User: Which surface of the large ribosomal subunit protein eL30 does this 74-residue minibinder cover?

Target: MVAAKKTKKSLELINSRLQLVMKSGKYVLGYKQTLKMIRQSKAKLVILANNCPALRKSEIEYYAMLAKTGVHHYSGNNTELGTACGKYYRACTLAIIDPGDSDIIRSMPDQTGEK

Starting binder: GLEEKLIEAAKRLIKREHPNEEFDEEELEEMAEDLIAAAEKDKNAFLRKYEDRKDEEFKEELKEFVELFEEVNQ

Computed backbone of the complex, before any changes:
């Protein structure tokens, strides 16, 4: 019960930050374009829906590791991620190119696993 | 048929919304289907989302989409 309340609050925070990226920043949707942005070192943060196919997830994580791009595993599914992005369609992946006014990148935990 | 034309119109809208992106055809088909479903649910809310677009080509494609949508759903 307590864990569910914490998860819901975290999701609401990231959704709010995503909405600001959509209004003020630059992003790409879709797996192919996300991978392209990572490989070109243009992606600042990548977000994956919880139902992203395992092969896509593995490939993105690999290239993100090489490019030192942060990967966030969104707790919602592709429908929820699409809605959080202000779209009428599902989004399995999202690459943030420019966060704009959003602090979504600064608010992410350190990738090294440090506290 | 008309339904196929509607799907293609939805794809053009998505491509116009994201002019510098490349999409998988499978992703684009899914996105087009979702867009059509949103319009079926509430056409007026759907249109309000795009009313501030300044791109004349997008506006033209939106008009074509709406015309096809209405024709299919008669």
């Amino acid at each position: 019960m307590v864990a569910a309340k914490k998860t819901k609050k975290s999701l609401e925070l990231i959704n709010s930050r995503l909405q600001l990226v959509m209004k003020s920043g630059k992003y790409v949707l879709g797996y192919k374009q996300t991978l392209k942005m990572i490989r070109q070192s243009k992606a600042k943060l990548v977000i994956l829906a919880n139902n992203c196919p395992a092969l896509r997830k593995s490939e993105i994580e690999y290239y993100a590791m090489l490019a030192k791009t942060g990967v966030h595993h969104y707790s919602g599914n592709n429908t929820e991620l699409g809605t959080a992005c202000g779209k009428y369609y599902r989004a399995c992946t999202l690459a943030i190119i420019d966060p704009g006014d959003s602090d979504i990148i600064r608010s992410m935990p350190d990738q090294t696993g440090e506290k | 048929g008309l339904e196929e034309k509607l799907i293609e119109a939805a794809k053009r809208l998505i491509k116009r919304e994201h002019p510098n992106e490349e999409f998988d055809e499978e992703e684009l088909e899914e996105m087009a289907e979702d867009l059509i479903a949103a319009a079926e649910k509430d056409k007026n809310a759907f249109l309000r989302k795009y009313e501030d677009r300044k791109d004349e080509e997008f506006k033209e494609e939106l008009k074509e989409f709406v015309e096809l949508f209405e024709e299919v759903n008669q």

Advisor: It covers the target's Tyr27 to Gln33, where a strand leads into a helix, and a loop from Gly86 to Arg90. Both offer tyrosine rings, positive charges and backbone groups available for hydrogen bonding. All structures and outcomes here are computed, not measured, and real binding may differ.

User: With the starting binder as the reference, what does Asp34Gln/Phe65Ala do?

Advisor: Computed binding goes down sharply. In the binder's second helix, Asp34 lies against target Tyr89 and holds Arg90 through a salt bridge and a hydrogen bond to its backbone. The candidate has no reliable placement. Losing that charge may be responsible, though removing Phe65, outside the interface, could also weaken the fold.

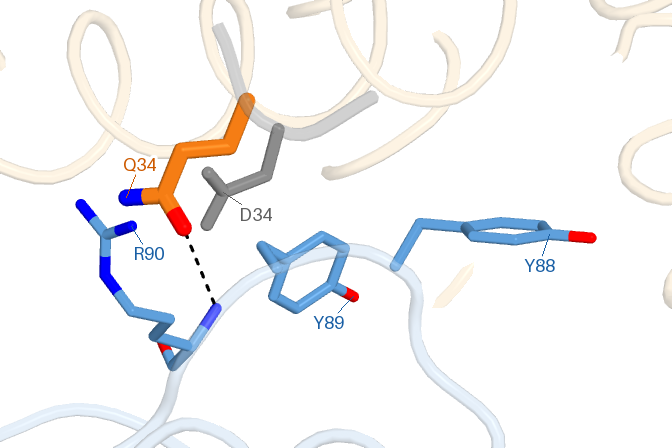
Asp34Gln is shown near target Tyr88, Tyr89 and Arg90, with the old side chain gray, the new one orange and target residues blue. Only one of the repeated predictions is pictured each time, with dashes for its possible hydrogen bonds; some don't hold up in repeat predictions, and the text doesn't count them.

User: What about Asn20Ser/Phe23Met/Asp24Thr?

Advisor: This candidate is far less likely to bind, by the model. The original loop residues only graze target Leu29, Lys32, Gln33 and Arg56, yet the binder's placement becomes uncertain. Perhaps they help shape the loop.

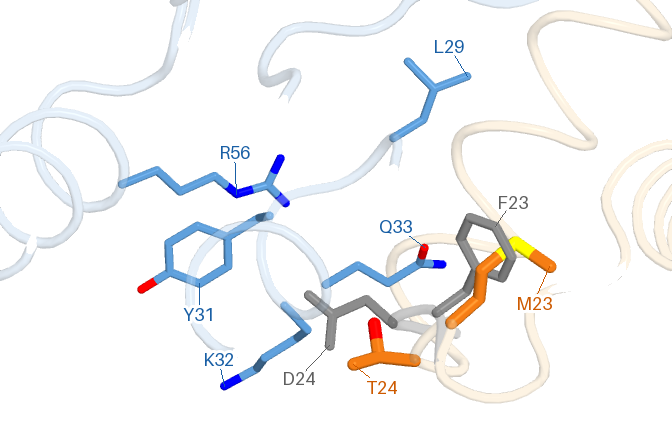
Asp24Thr and Phe23Met appear with target Leu29, Lys32 and Arg56.

User: And Ala39Leu/Lys59Gln?

Advisor: The predicted effect is positive, making this the reference. These positions, in the second and fourth helices, have no lasting contact with the target before or after, so contacts do not explain the gain.

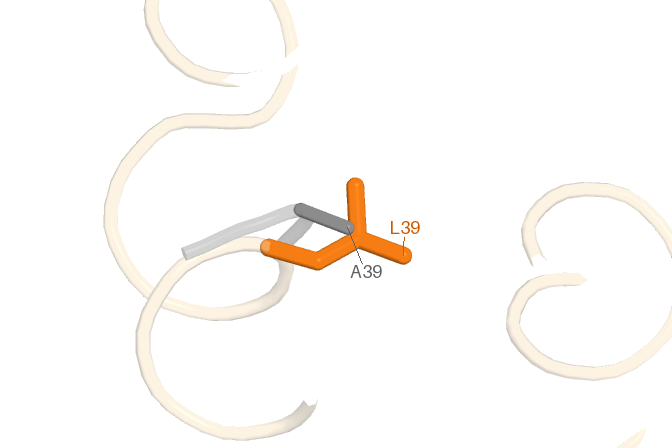
Ala39Leu is shown with no target residue nearby.

User: How does Glu21Val/Met31Phe fare?

Advisor: It is predicted to destabilize the complex greatly. Binder Glu21 touches target Val28 and hydrogen-bonds to the Leu29 backbone, while binder Met31 rests on target Tyr89. No dependable arrangement emerges after the swaps. Branched valine may distort the loop, or rigid phenylalanine may crowd the tyrosine.

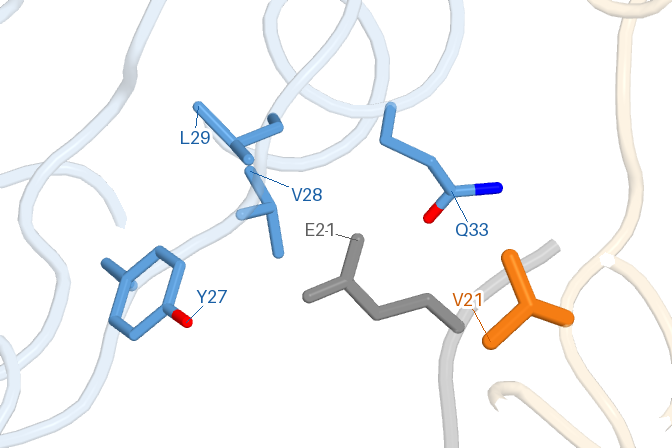
Glu21Val appears beside target Tyr27, Val28, Leu29 and Gln33.

User: What does Glu21Met do?

Advisor: Computed binding goes up, and this becomes the reference. Methionine gives up the hydrogen bond but lies against target Tyr27, Val28, Leu29 and Gln33, suggesting that this strand suits a long nonpolar side chain. Binder Glu22 also gains contact with target Lys32, and binder Glu27 a salt bridge to target Arg56.

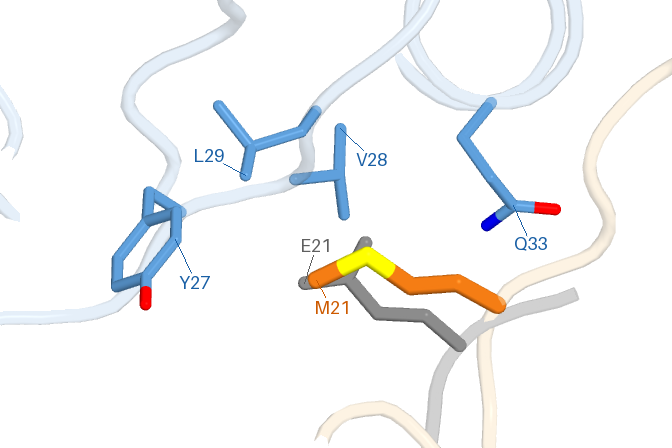
Glu21Met is shown with target Tyr27, Val28, Leu29 and Gln33.

User: What happens with Glu17Tyr/Asp34Ile?

Advisor: The predicted effect is strongly negative. The swaps remove the acids that pair with target Lys87 and Arg90, and the binder cannot be placed with confidence. Either loss could be to blame.

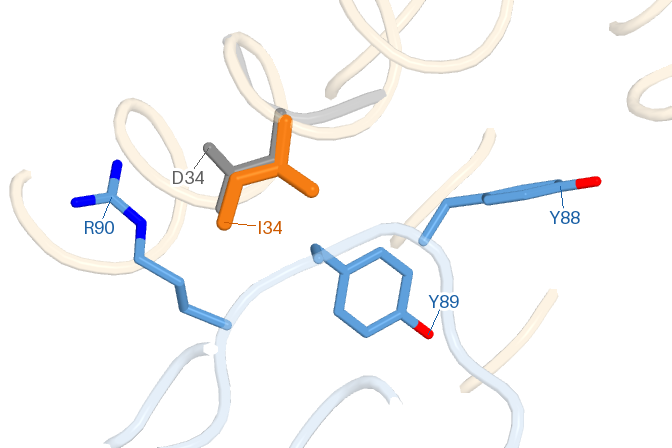
Asp34Ile is overlaid on the reference pose near target Tyr88, Tyr89 and Arg90.

User: And Asp24Ala/Glu27Leu?

Advisor: Computed binding drops steeply. Binder Asp24 only brushes the target, but Glu27 sits against target Gly30, hydrogen-bonds to the Tyr31 backbone and pairs with Arg56. Leucine can make neither polar interaction, which may explain why the candidate finds no convincing position.

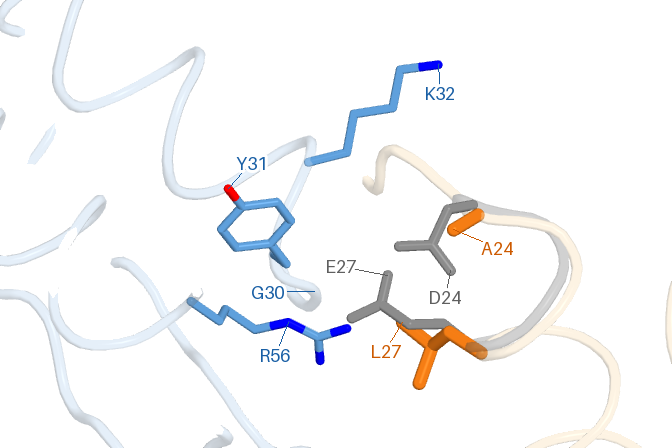
Glu27Leu and Asp24Ala are overlaid on the reference pose near target Gly30, Tyr31 and Arg56.

User: What about Glu17Tyr/Glu22Thr?

Advisor: It is less likely to bind, by the model. In the binder's first helix, Glu17 pairs with target Lys87 and hydrogen-bonds to Tyr89. Binder Glu22 touches target Lys32 and bonds through its own backbone to Gln33. Both replacements merely skim these partners, and added contact between binder Leu35 and target Tyr88 apparently cannot compensate.

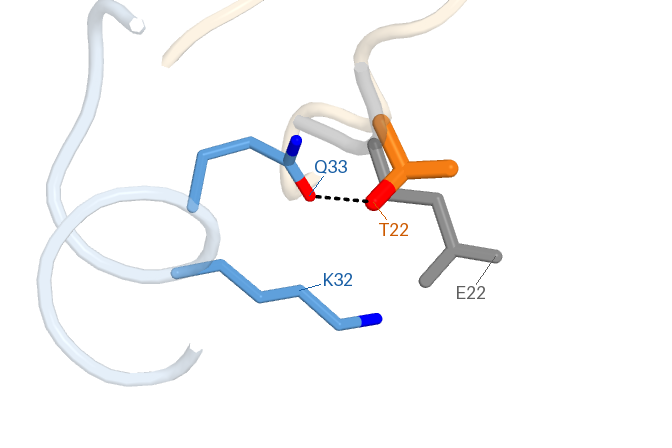
Glu22Thr appears beside target Lys32 and Gln33.

User: How does Glu22Asn/Phe23Met compare?

Advisor: It is predicted to destabilize the complex severely. Asn22 loses the contact with target Lys32 and the hydrogen bond to Gln33, while Met23 loses a faint touch on Leu29. The binder loop may rearrange: its Asp24 now pairs with target Lys32 and its His18 meets Tyr27, without rescuing the candidate.

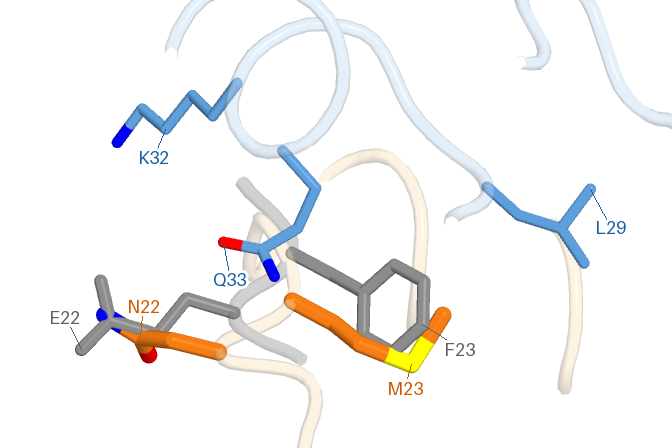
Glu22Asn and Phe23Met are shown with target Leu29, Lys32 and Gln33.

User: And Glu22Gln/Lys49Ile?

Advisor: Computed binding goes far down, with no trustworthy placement. In the binder's third helix, Lys49 lies along target Tyr88 and hydrogen-bonds to the Gly86 backbone, a bond isoleucine cannot supply. Neutralizing binder Glu22 near target Lys32 may also hurt.

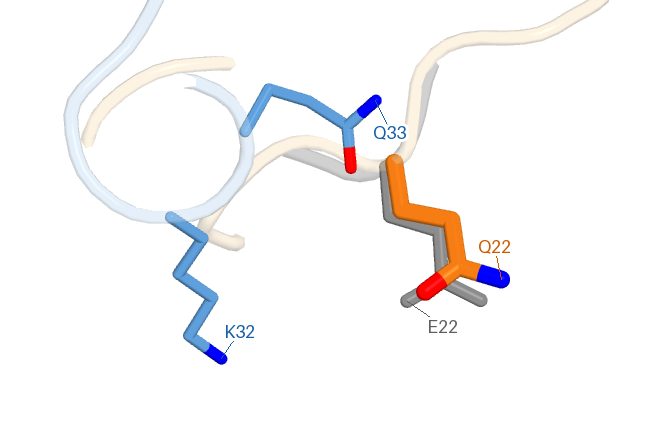
Glu22Gln appears near target Lys32 and Gln33.

User: What does Glu51Ser/Arg53Tyr do?

Advisor: It is predicted to stabilize the complex and becomes the reference. Neither position, in the third helix and following loop, steadily touches the target in either version, so the cause is unclear.

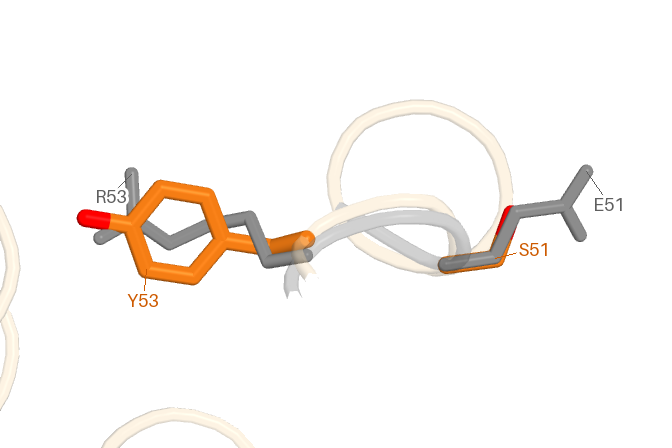
Arg53Tyr and Glu51Ser are shown without neighboring target residues.

User: What about Glu17Tyr/Tyr50Phe?

Advisor: The model makes this much less likely to bind. Either ring at binder position 50 contacts target Tyr88, but Tyr17 loses glutamate's bonds to Lys87 and Tyr89. Binder Glu27 also loses its salt bridge to target Arg56. Every candidate containing Glu17Tyr fares worse, which implicates that swap without isolating it.

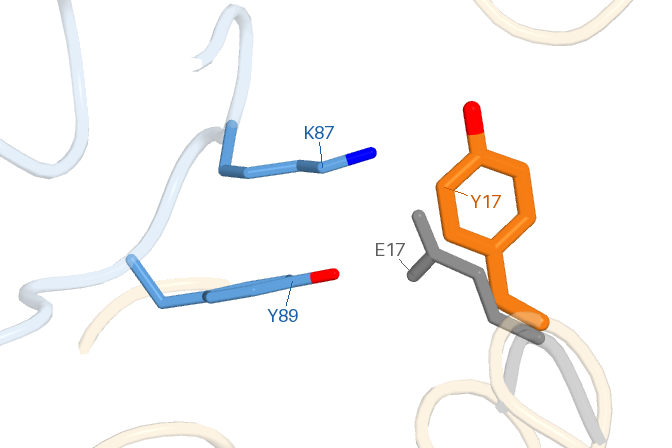
Glu17Tyr appears beside target Lys87 and Tyr89.

User: And Ala10Gly/Asp52Gln/Glu61Ala?

Advisor: Computed binding rises, and these swaps join the reference. All sit in helices and make no sustained target contact before or after, leaving the gain unexplained.

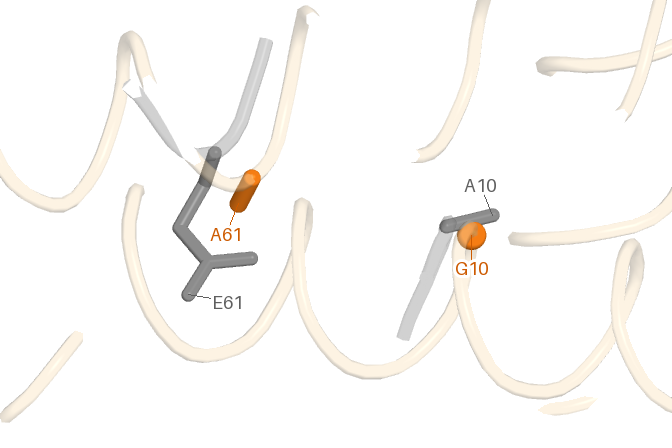
Ala10Gly and Glu61Ala are shown with no target residue in range.

User: How does Met21Phe/Asp55Ala fare?

Advisor: The predicted effect is positive, so this is the new reference. Phe21 keeps methionine's contacts with target Val28 and Gln33, though not Tyr27 and Leu29, and binder Glu22 gains a salt bridge to target Lys36. The ring may settle the loop favorably, but Asp55Ala, away from the interface, could contribute too.

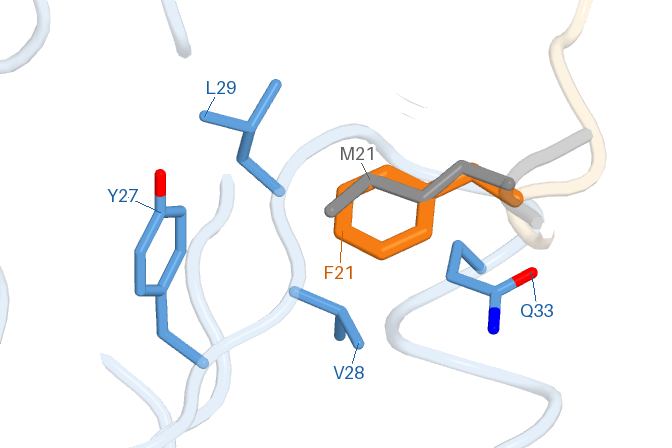
Met21Phe appears with target Tyr27, Val28, Leu29 and Gln33.

User: What happens with Glu30Gln/Asp34Tyr/Lys49Ile?

Advisor: Computed binding falls heavily, and the binder's position becomes uncertain. Its Glu30 hardly reaches target Arg90, so the likelier causes are losing Asp34's hold on that arginine and Lys49's bond to target Gly86.

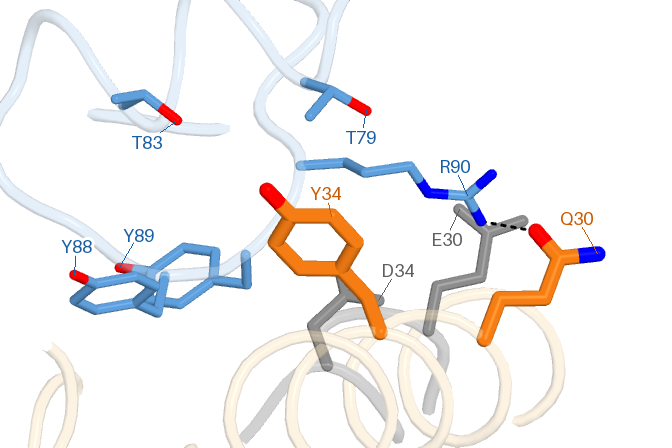
Asp34Tyr and Glu30Gln are shown near target Tyr88, Tyr89 and Arg90.

User: And Glu30Trp/Val66Ile?

Advisor: The predicted effect is roughly neutral, and the reference stays. Tryptophan rests on target Arg90 more fully than glutamate, but binder Glu22 loses its packing against target Lys32, possibly offsetting that. Binder position 66 remains outside the interface.

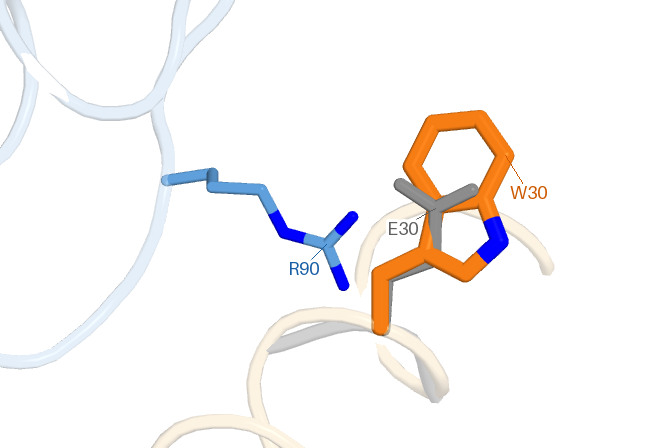
Glu30Trp appears beside target Arg90.

User: Which design comes out best?

Advisor: The reference completed by Met21Phe/Asp55Ala, which by the model is far more likely to bind than the start and has a confidently predicted interface.

Its sequence: GLEEKLIEAGKRLIKREHPNFEFDEEELEEMAEDLIAALEKDKNAFLRKYSQYKAEEFQEALKEFVELFEEVNQ

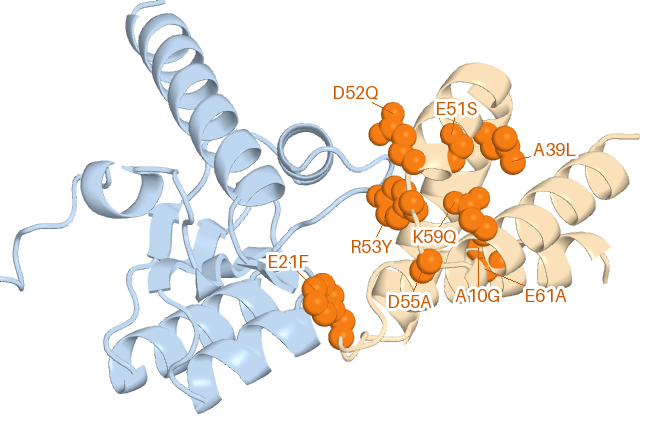
The whole complex shows the target in pale blue and the binder in pale orange, with side chains that differ from the start as orange spheres.

User: What does this target want from a binder?

Advisor: The predictions favor acids facing its positive charges: binder Glu17 with target Lys87, Glu22 with Lys36, Glu27 with Arg56, and Asp34 with Arg90. At binder position 21 they favor a large nonpolar side chain, methionine or phenylalanine, against target Val28 and Gln33.

They also favor covering the target's tyrosines. Binder His18 meets Tyr27 and hydrogen-bonds to Tyr89, which binder Met31 and Leu35 also touch. Binder Ala38, Phe46, Lys49 and Tyr50 surround Tyr88, with Lys49 also bonding to the target's Gly86 backbone.

They disfavor replacing those acids or Lys49, altering binder Phe23 and Asp24, or combining Val21 with Phe31, although each warning rests on swaps made together. Positions away from the interface leave room for predicted gains that contacts alone do not explain.